Engineer: The target is the YolD-like protein from Marininema, with this sequence: MSKTTYELVFDQRLQIRKPLLHVDYEELSLEEQEQFEWLCQEICAEIPPRIQELEAIYMKSFEVLYFAEDDATFFQLTTEMNELSCLIADLNVLFLHIEGKFIQTSVHA

The starting nanobody, numbered sequentially along its chain, is: QVQLVESGGGLVQAGGSLRLACIASGRTSPLRTVAWFRQAPGKEREFVAAILLIGGSTYYGESVKGRFTISRDNAKNTVYLQMNRLKPEDTAVYFCAASTLFLFRNRTPEDYEFWGQGTQVTVSS

In silico complex, binder last:
Amino acid sequence: MSKTTYELVFDQRLQIRKPLLHVDYEELSLEEQEQFEWLCQEICAEIPPRIQELEAIYMKSFEVLYFAEDDATFFQLTTEMNELSCLIADLNVLFLHIEGKFIQTSVHA
Amino acid sequence: QVQLVESGGGLVQAGGSLRLACIASGRTSPLRTVAWFRQAPGKEREFVAAILLIGGSTYYGESVKGRFTISRDNAKNTVYLQMNRLKPEDTAVYFCAASTLFLFRNRTPEDYEFWGQGTQVTVSS
Repeated sequence: MSKTTYELVFDQRLQIRKPLLHVDYEELSLEEQEQFEWLCQEICAEIPPRIQELEAIYMKSFEVLYFAEDDATFFQLTTEMNELSCLIADLNVLFLHIEGKFIQTSVHA
Repeated sequence: QVQLVESGGGLVQAGGSLRLACIASGRTSPLRTVAWFRQAPGKEREFVAAILLIGGSTYYGESVKGRFTISRDNAKNTVYLQMNRLKPEDTAVYFCAASTLFLFRNRTPEDYEFWGQGTQVTVSS
């Protein structure tokens, strides 16, 4: 069976790919390191547009919330808006993690 | 457990209109994405339309853009597909699908957790 040293795993909740190393970074070949860093750069480029999409949905949700006429709808909307806030926060954390760990140490030599 | 039930299918002449409804019931986590897919005999399922239930963003397949409209009725937990200017090529079984996630990648059937049984739409020439 083939051996995989790293992979990209799609995160269904965040709707973004996440890098996963199966070995320490130093155990990757030079070619593997370059490819992995390139993929991490692609992921980082995808994150800010995704955050902008979530922010737009959050802002539209304020408009819908203004017209909520019952407690159940109000609670449902505020719960969903809190999840949007969590998604945005988690994407920011993911961006900073990938950028700081896999790109800044290796990429711009 | 979420149960999805489609209604509104039937036989219609080309150029006519139909309105499909997808009614969700159950006491699980709130649905966040609802979509319609269709499958004609001998073909793979085709994405038709999707809506993000909070915010109301809508997405359409190229073959139906401008003719079909997806919308929701919050009070009745119902998502509608208004199908106008129907063509024989629109003949298919239409399936309602749903997810508890915000699916920004919403055209992939495998990403949907819940499916209805389908309703037949037949468009005669």

Analyst: Every structure and outcome here is computed, and none is measured.

Engineer: Round one changes the binder's Ser57 to His in CDR2 and Phe102 to Thr in CDR3. The serine grazes the target's Ile57, and the phenylalanine rests on its Leu84. How does that compare with the start?

Analyst: It is a predicted loss, so the start remains our reference. The variant has no reliable placement on the target. Threonine may be too small and polar to cover Leu84, but the histidine could also be responsible.

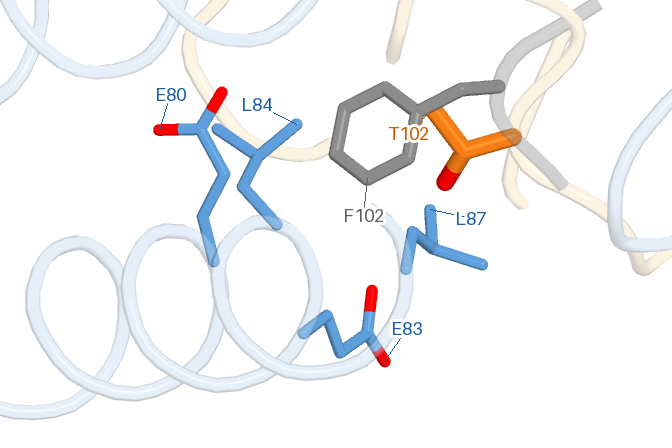
Phe102 to Thr near the target's Glu80, Glu83, Leu84 and Leu87, with the old side chain gray, the new one orange and target residues blue. These views use one predicted model apiece and draw its polar contacts as dashes; only those that persist from model to model count as bonds in the text.

Engineer: What about Gly55 to Gln in CDR2? The glycine only brushes the target's Ile57 and Lys60.

Analyst: That brings a predicted gain and becomes the reference. Glutamine lies against the target's Ile57, Lys60 and Ser61, and hydrogen-bonds to Ser61 and Glu80. It probably fills space that glycine leaves empty while giving polar groups a partner. Other contacts shift too, including a new salt bridge from the binder's Arg32 to the target's Glu83.

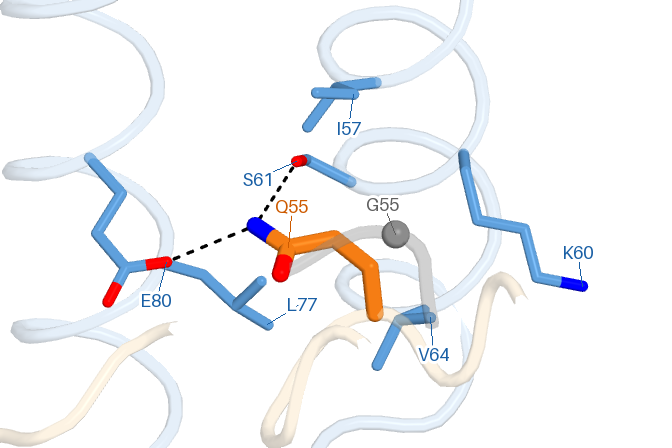
Gly55 to Gln among the target's Ile57, Lys60, Ser61 and Glu80.

Engineer: Next come Gln55 to Tyr and, in CDR3, Arg105 to Gln. Gln55 makes the contacts you just described, while Arg105 has no consistent partner.

Analyst: The predicted loss is large, and no dependable pose emerges. A rigid tyrosine ring is unlikely to reproduce glutamine's fit and hydrogen bonds, though the two changes cannot be judged separately.

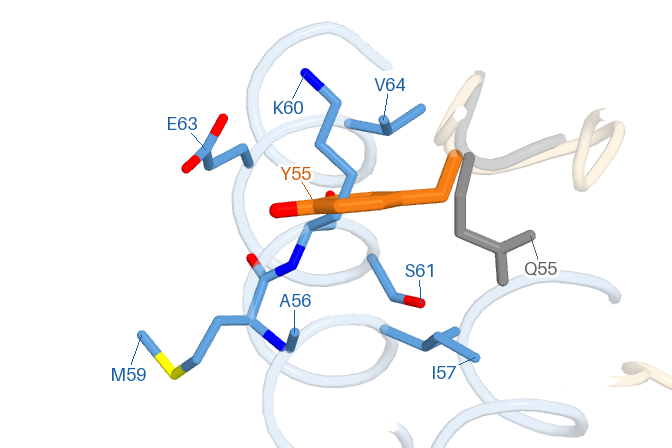
Gln55 to Tyr, laid onto the earlier design's pose, near the target's Ile57, Lys60, Ser61 and Val64.

Engineer: And Ile54 to Leu in CDR2, where the isoleucine sits against the target's Gln76 and Leu77?

Analyst: A predicted gain makes this the new reference. Leucine keeps both contacts and also reaches the target's Glu80. It is the same size as isoleucine but branches farther from the backbone, which seems to suit this stretch of helix.

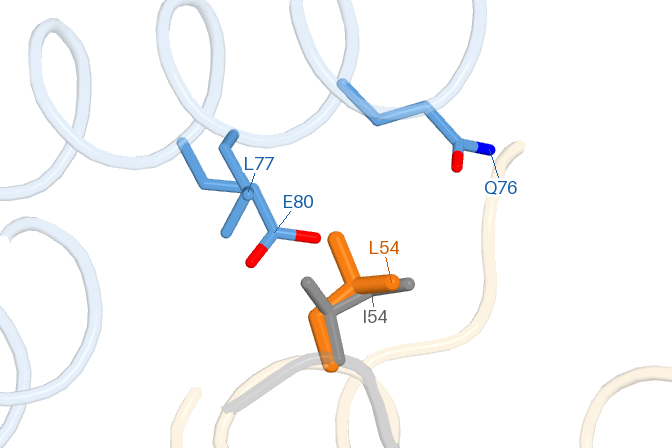
Ile54 to Leu beside the target's Gln76, Leu77 and Glu80.

Engineer: Also in CDR2, Leu52 leans on the target's Ile57. What happens with Leu52 to Gly?

Analyst: The result is a large predicted loss. Glycine makes no lasting contact with the target. The change probably uncovers a hydrophobic spot and may also loosen the loop.

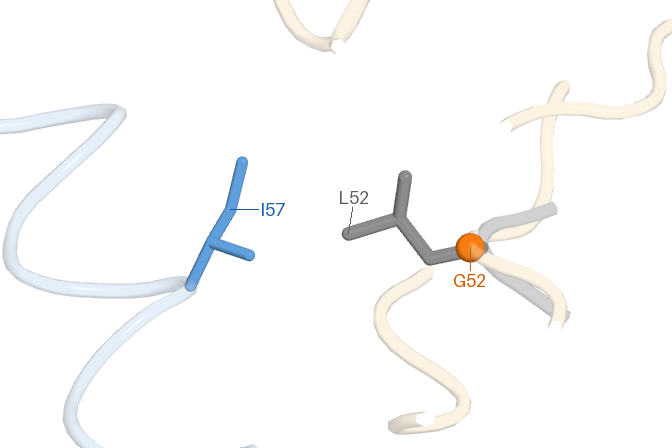
Leu52 to Gly opposite the target's Ile57.

Engineer: In CDR1, take Arg32 to Ile. The arginine lies along the target's Glu80 and forms salt bridges with both Glu80 and Glu83.

Analyst: This too gives a large predicted loss, with the binder's position left uncertain. Isoleucine cannot pair with those acidic side chains, and this version of the binder apparently has nothing to compensate.

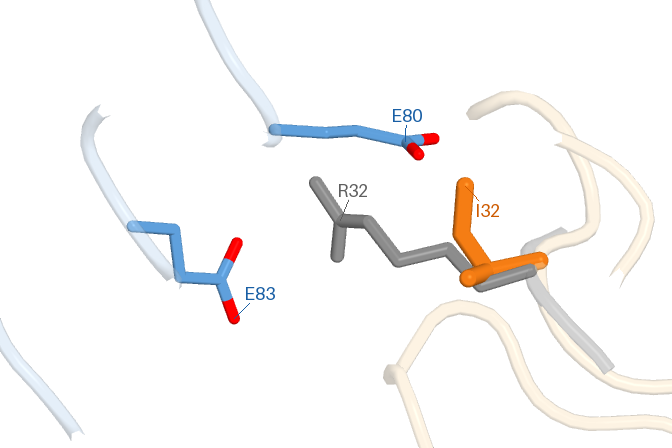
Arg32 to Ile, laid onto the earlier design's pose, near the target's Glu80 and Glu83.

Engineer: Suppose it is Arg32 to Leu, together with Leu101 to Phe in CDR3. Arg32 has those same salt bridges, and Leu101 just skims the target's Gln12 and Gln15.

Analyst: The pair is a large predicted loss and yields no trustworthy pose. Removing the charge may hurt as it seems to in the previous round, but the bulkier ring at 101 could contribute.

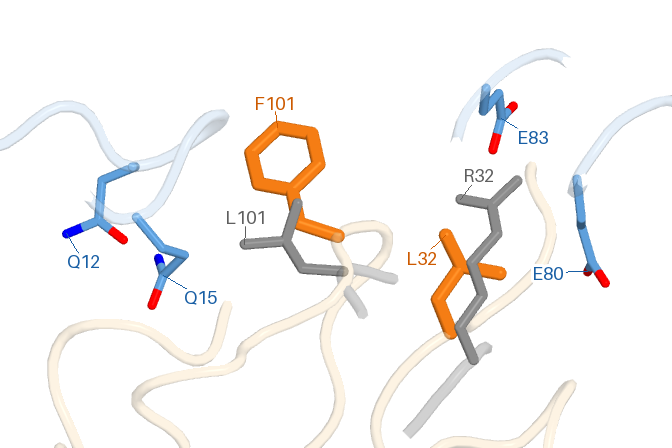
Arg32 to Leu and Leu101 to Phe, with the target's Gln12, Gln15, Glu80 and Glu83.

Engineer: How about the binder's Leu54 to Glu with Phe104 to Tyr in CDR3? The leucine touches the target's Gln76, Leu77 and Glu80, and the phenylalanine its Glu53 and Ile57.

Analyst: Again the predicted loss is large, and the complex cannot be modelled with confidence. Glutamate would put a negative charge beside the target's Glu80, while tyrosine adds a hydroxyl that may lack a partner. Either could be at fault.

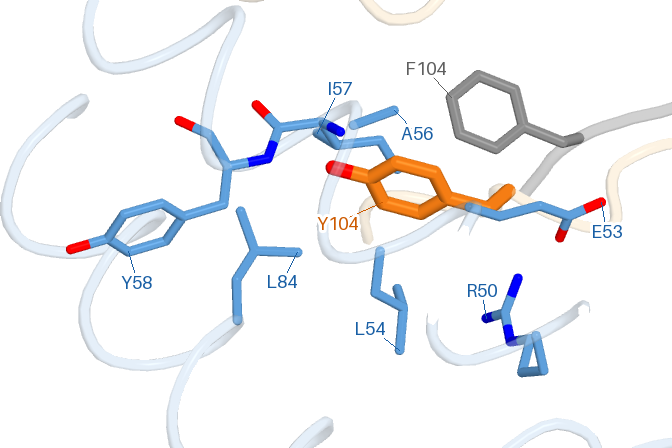
Phe104 to Tyr, laid onto the earlier design's pose, near the target's Arg50, Glu53, Leu54 and Ile57.

Engineer: Now Arg32 to Ile is combined with Ser57 to Asn. The arginine bridges to the target's Glu80 and Glu83, and the serine is at the fringe of its Lys60.

Analyst: Together they give a predicted gain, and both enter the reference. Ile32 rests on the target's Glu80 without salt bridges, Asn57 still only grazes Lys60, and the binder's Pro30 now meets the target's Gln76. Since Arg32 to Ile alone is a large predicted loss on the same background, the asparagine makes the difference in this pairing. Its slight contact does not explain why.

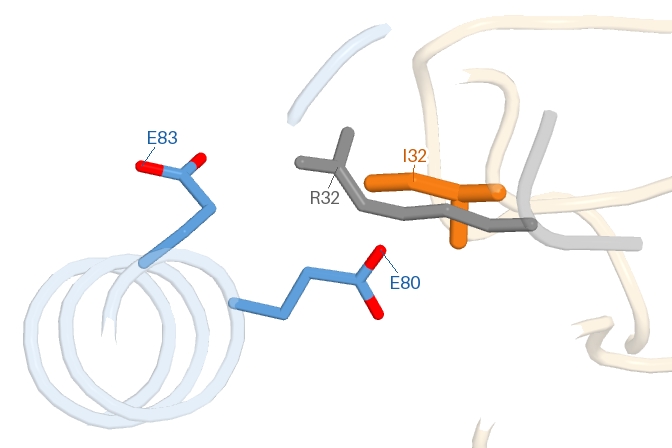
Arg32 to Ile facing the target's Glu80 and Glu83.

Engineer: What of Leu52 to Ile with Asn106 to Gly in CDR3? Leu52 contacts the target's Ile57, and Asn106 hydrogen-bonds to its Gln15.

Analyst: The reference moves again, with a predicted gain. Ile52 keeps the hydrophobic contact, while Gly106 has no steady partner. The binder's Asn57 settles against the target's Ile57 and Lys60, and its Tyr59 gains a hydrogen bond to Glu53. Better seating of CDR2 may outweigh the lost bond, though neither change can be credited alone.

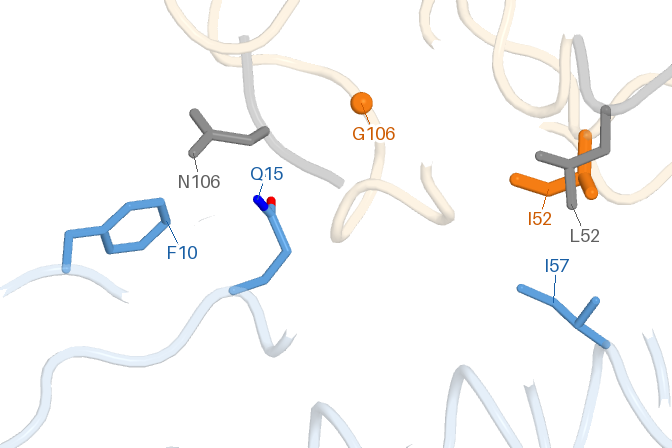
Leu52 to Ile and Asn106 to Gly, with the target's Phe10, Gln15 and Ile57.

Engineer: Then there is Ile32 to Val with Asn57 to Asp. Ile32 touches the target's Glu80, and Asn57 its Ile57 and Lys60.

Analyst: That comes out as a large predicted loss. Both new residues keep those contacts, and aspartate even forms a salt bridge with Lys60. However, the binder's Ile52 leaves the target's Ile57, Tyr59 loses Glu53, and Arg105 approaches the target's like-charged Arg50. The new bridge seems unable to repay these shifts, whichever change causes them.

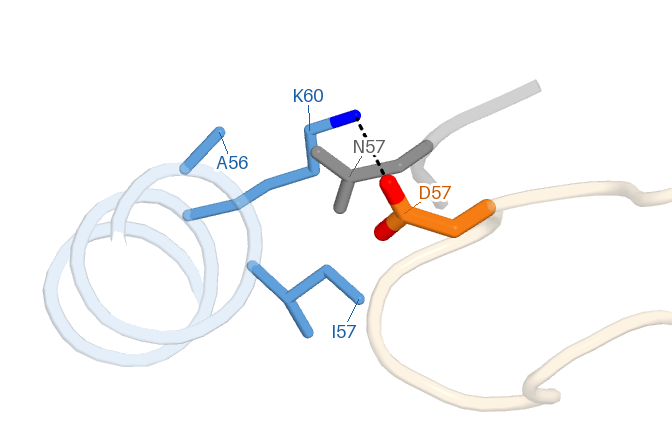
Asn57 to Asp beside the target's Ala56, Ile57 and Lys60.

Engineer: In CDR1, Pro30 sits on the target's Gln76. How does Pro30 to Ile fare?

Analyst: It produces a large predicted loss. Isoleucine has no stable contact, although the binder's Ser29 picks up a backbone hydrogen bond to Gln76. Farther away, Asn57 loses the target's Lys60 and Tyr59 loses its Glu53. Proline's rigid ring may hold the loop in a shape that helps seat the whole binder.

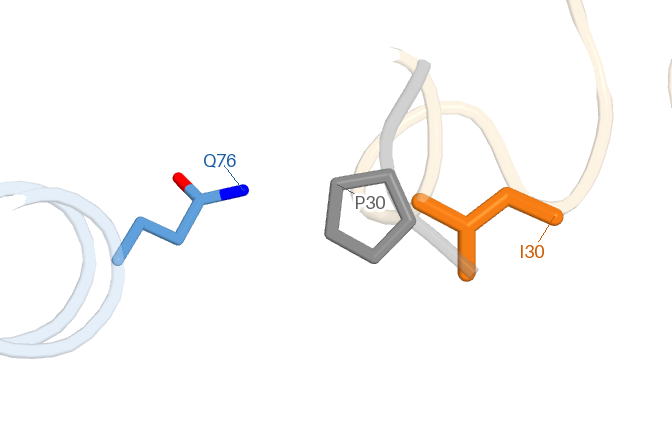
Pro30 to Ile near the target's Gln76.

Engineer: And Asp111 to Ser in CDR3? The aspartate hydrogen-bonds to the target's Gln12.

Analyst: There is a large predicted loss here as well. The shorter serine no longer holds on to the target. The binder's Arg105 gains a salt bridge to the target's Glu53, but Tyr59 loses that residue and Asn57 loses Lys60. This suggests that the Gln12 bond helps orient the binder.

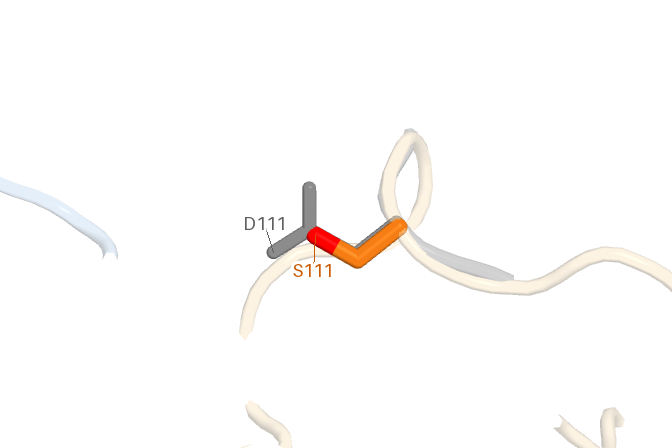
Asp111 to Ser, with the old binder laid onto the new pose and no target residue close enough to be drawn.

Engineer: Consider Ile52 to Tyr with Asn57 to Ser. Both old residues lie against the target's Ile57, and the asparagine also meets its Lys60.

Analyst: They amount to a predicted loss. Both replacements make only glancing contact, and the binder's Gln55 loses the target's Ile57 and its hydrogen bond to Ser61. Tyrosine may be too bulky or serine too short to preserve the fit of CDR2.

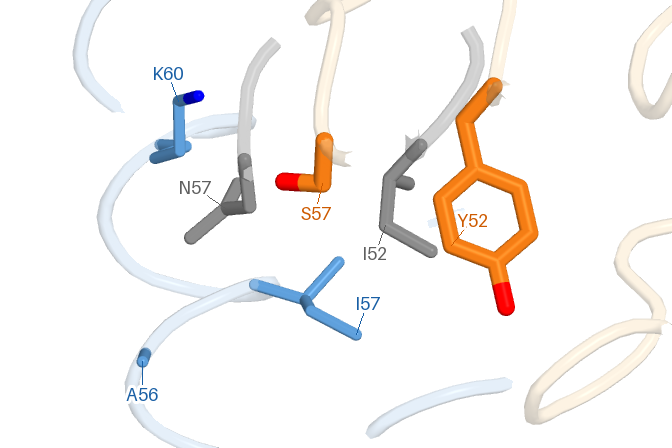
Asn57 to Ser and Ile52 to Tyr around the target's Ala56, Ile57 and Lys60.

Engineer: What does Phe104 to Met do? The ring nestles among the target's Gln15, Pro49, Arg50 and Glu53, and the residue has a backbone hydrogen bond to Gln15.

Analyst: The outcome is a predicted loss. Methionine retains only the Glu53 contact, and the hydrogen bond disappears. A flexible chain probably fills this site less well than the flat phenyl ring.

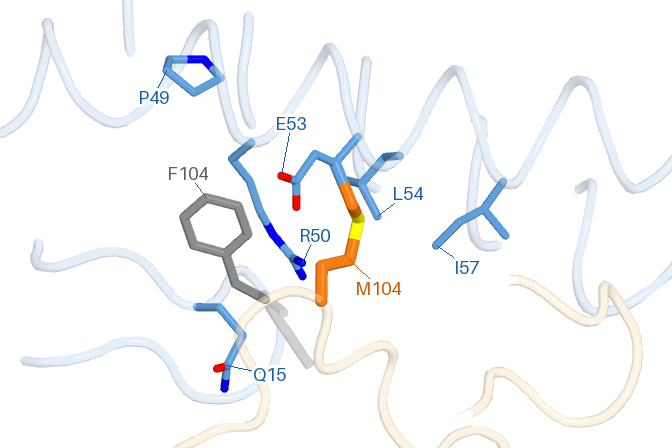
Phe104 to Met among the target's Gln15, Pro49, Arg50 and Glu53.

Engineer: How about Pro30 to Leu with the binder's Leu54 to Met? Both old residues touch the target's Gln76, and Leu54 also touches its Leu77.

Analyst: This is a predicted loss, so the reference stands. Methionine keeps both contacts and adds the target's Glu80, but Leu30 finds no steady partner, and the binder's Arg105 nears the target's Arg50. Losing proline is a plausible cause, given the result with isoleucine there, although methionine's share is unknown.

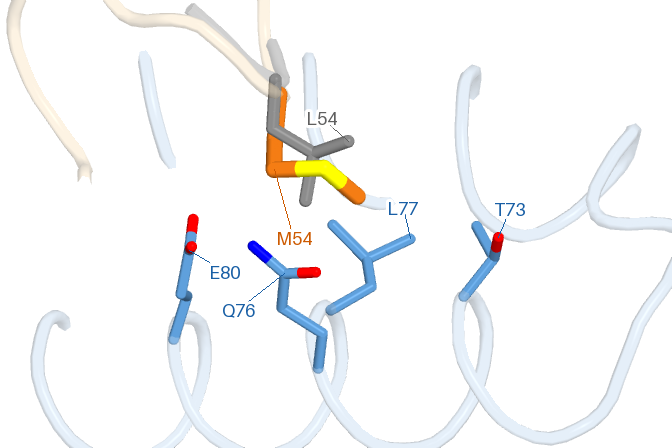
Leu54 to Met beside the target's Thr73, Gln76, Leu77 and Glu80.

Engineer: Which design is best overall?

Analyst: The one from round ten, a large predicted gain over the start with a confidently modelled interface. It carries Arg32 to Ile, Leu52 to Ile, Ile54 to Leu, Gly55 to Gln, Ser57 to Asn and Asn106 to Gly.

Its sequence is: QVQLVESGGGLVQAGGSLRLACIASGRTSPLITVAWFRQAPGKEREFVAAIILLQGNTYYGESVKGRFTISRDNAKNTVYLQMNRLKPEDTAVYFCAASTLFLFRGRTPEDYEFWGQGTQVTVSS

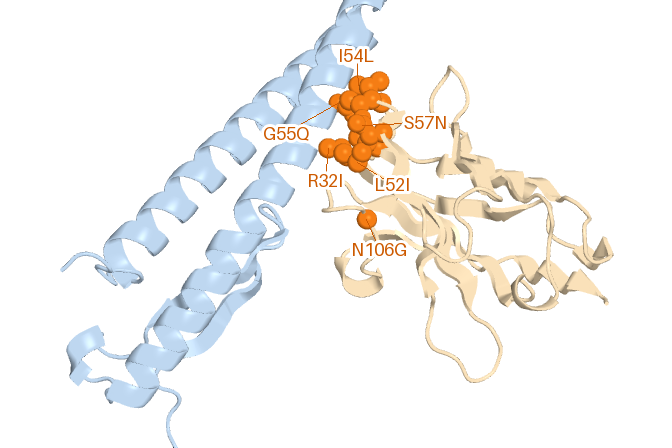
The whole final complex, with the target pale blue, the binder pale orange and side chains that differ from the start as orange spheres.

Engineer: So what does this target want from a binder?

Analyst: The predictions favor close hydrophobic fit against its helices, supported by hydrogen bonds. In CDR2, that means a branched aliphatic residue at 52 on the target's Ile57, leucine at 54 on Gln76 and Leu77, and glutamine at 55 bonding to Ser61 and Glu80. The favored design also has neutral Asn57 by the target's Lys60 and Tyr59 bonding to its Glu53.

In CDR3, the predictions favor Phe102 over the target's Leu84 and Leu87, Phe104 between its Gln15 and Glu53, and Asp111 bonding to its Gln12. In CDR1 they favor Pro30, with isoleucine at 32 only when Asn57 accompanies it.

They argue against stripping the side chain from 52, shortening 111 to serine, or replacing Pro30 or Phe104. Tyrosine at 52 or 55 and acidic residues at 54 or 57 are suspect, though each appears only in a pair. An added salt bridge is no assurance of a predicted gain when the surrounding contacts slip.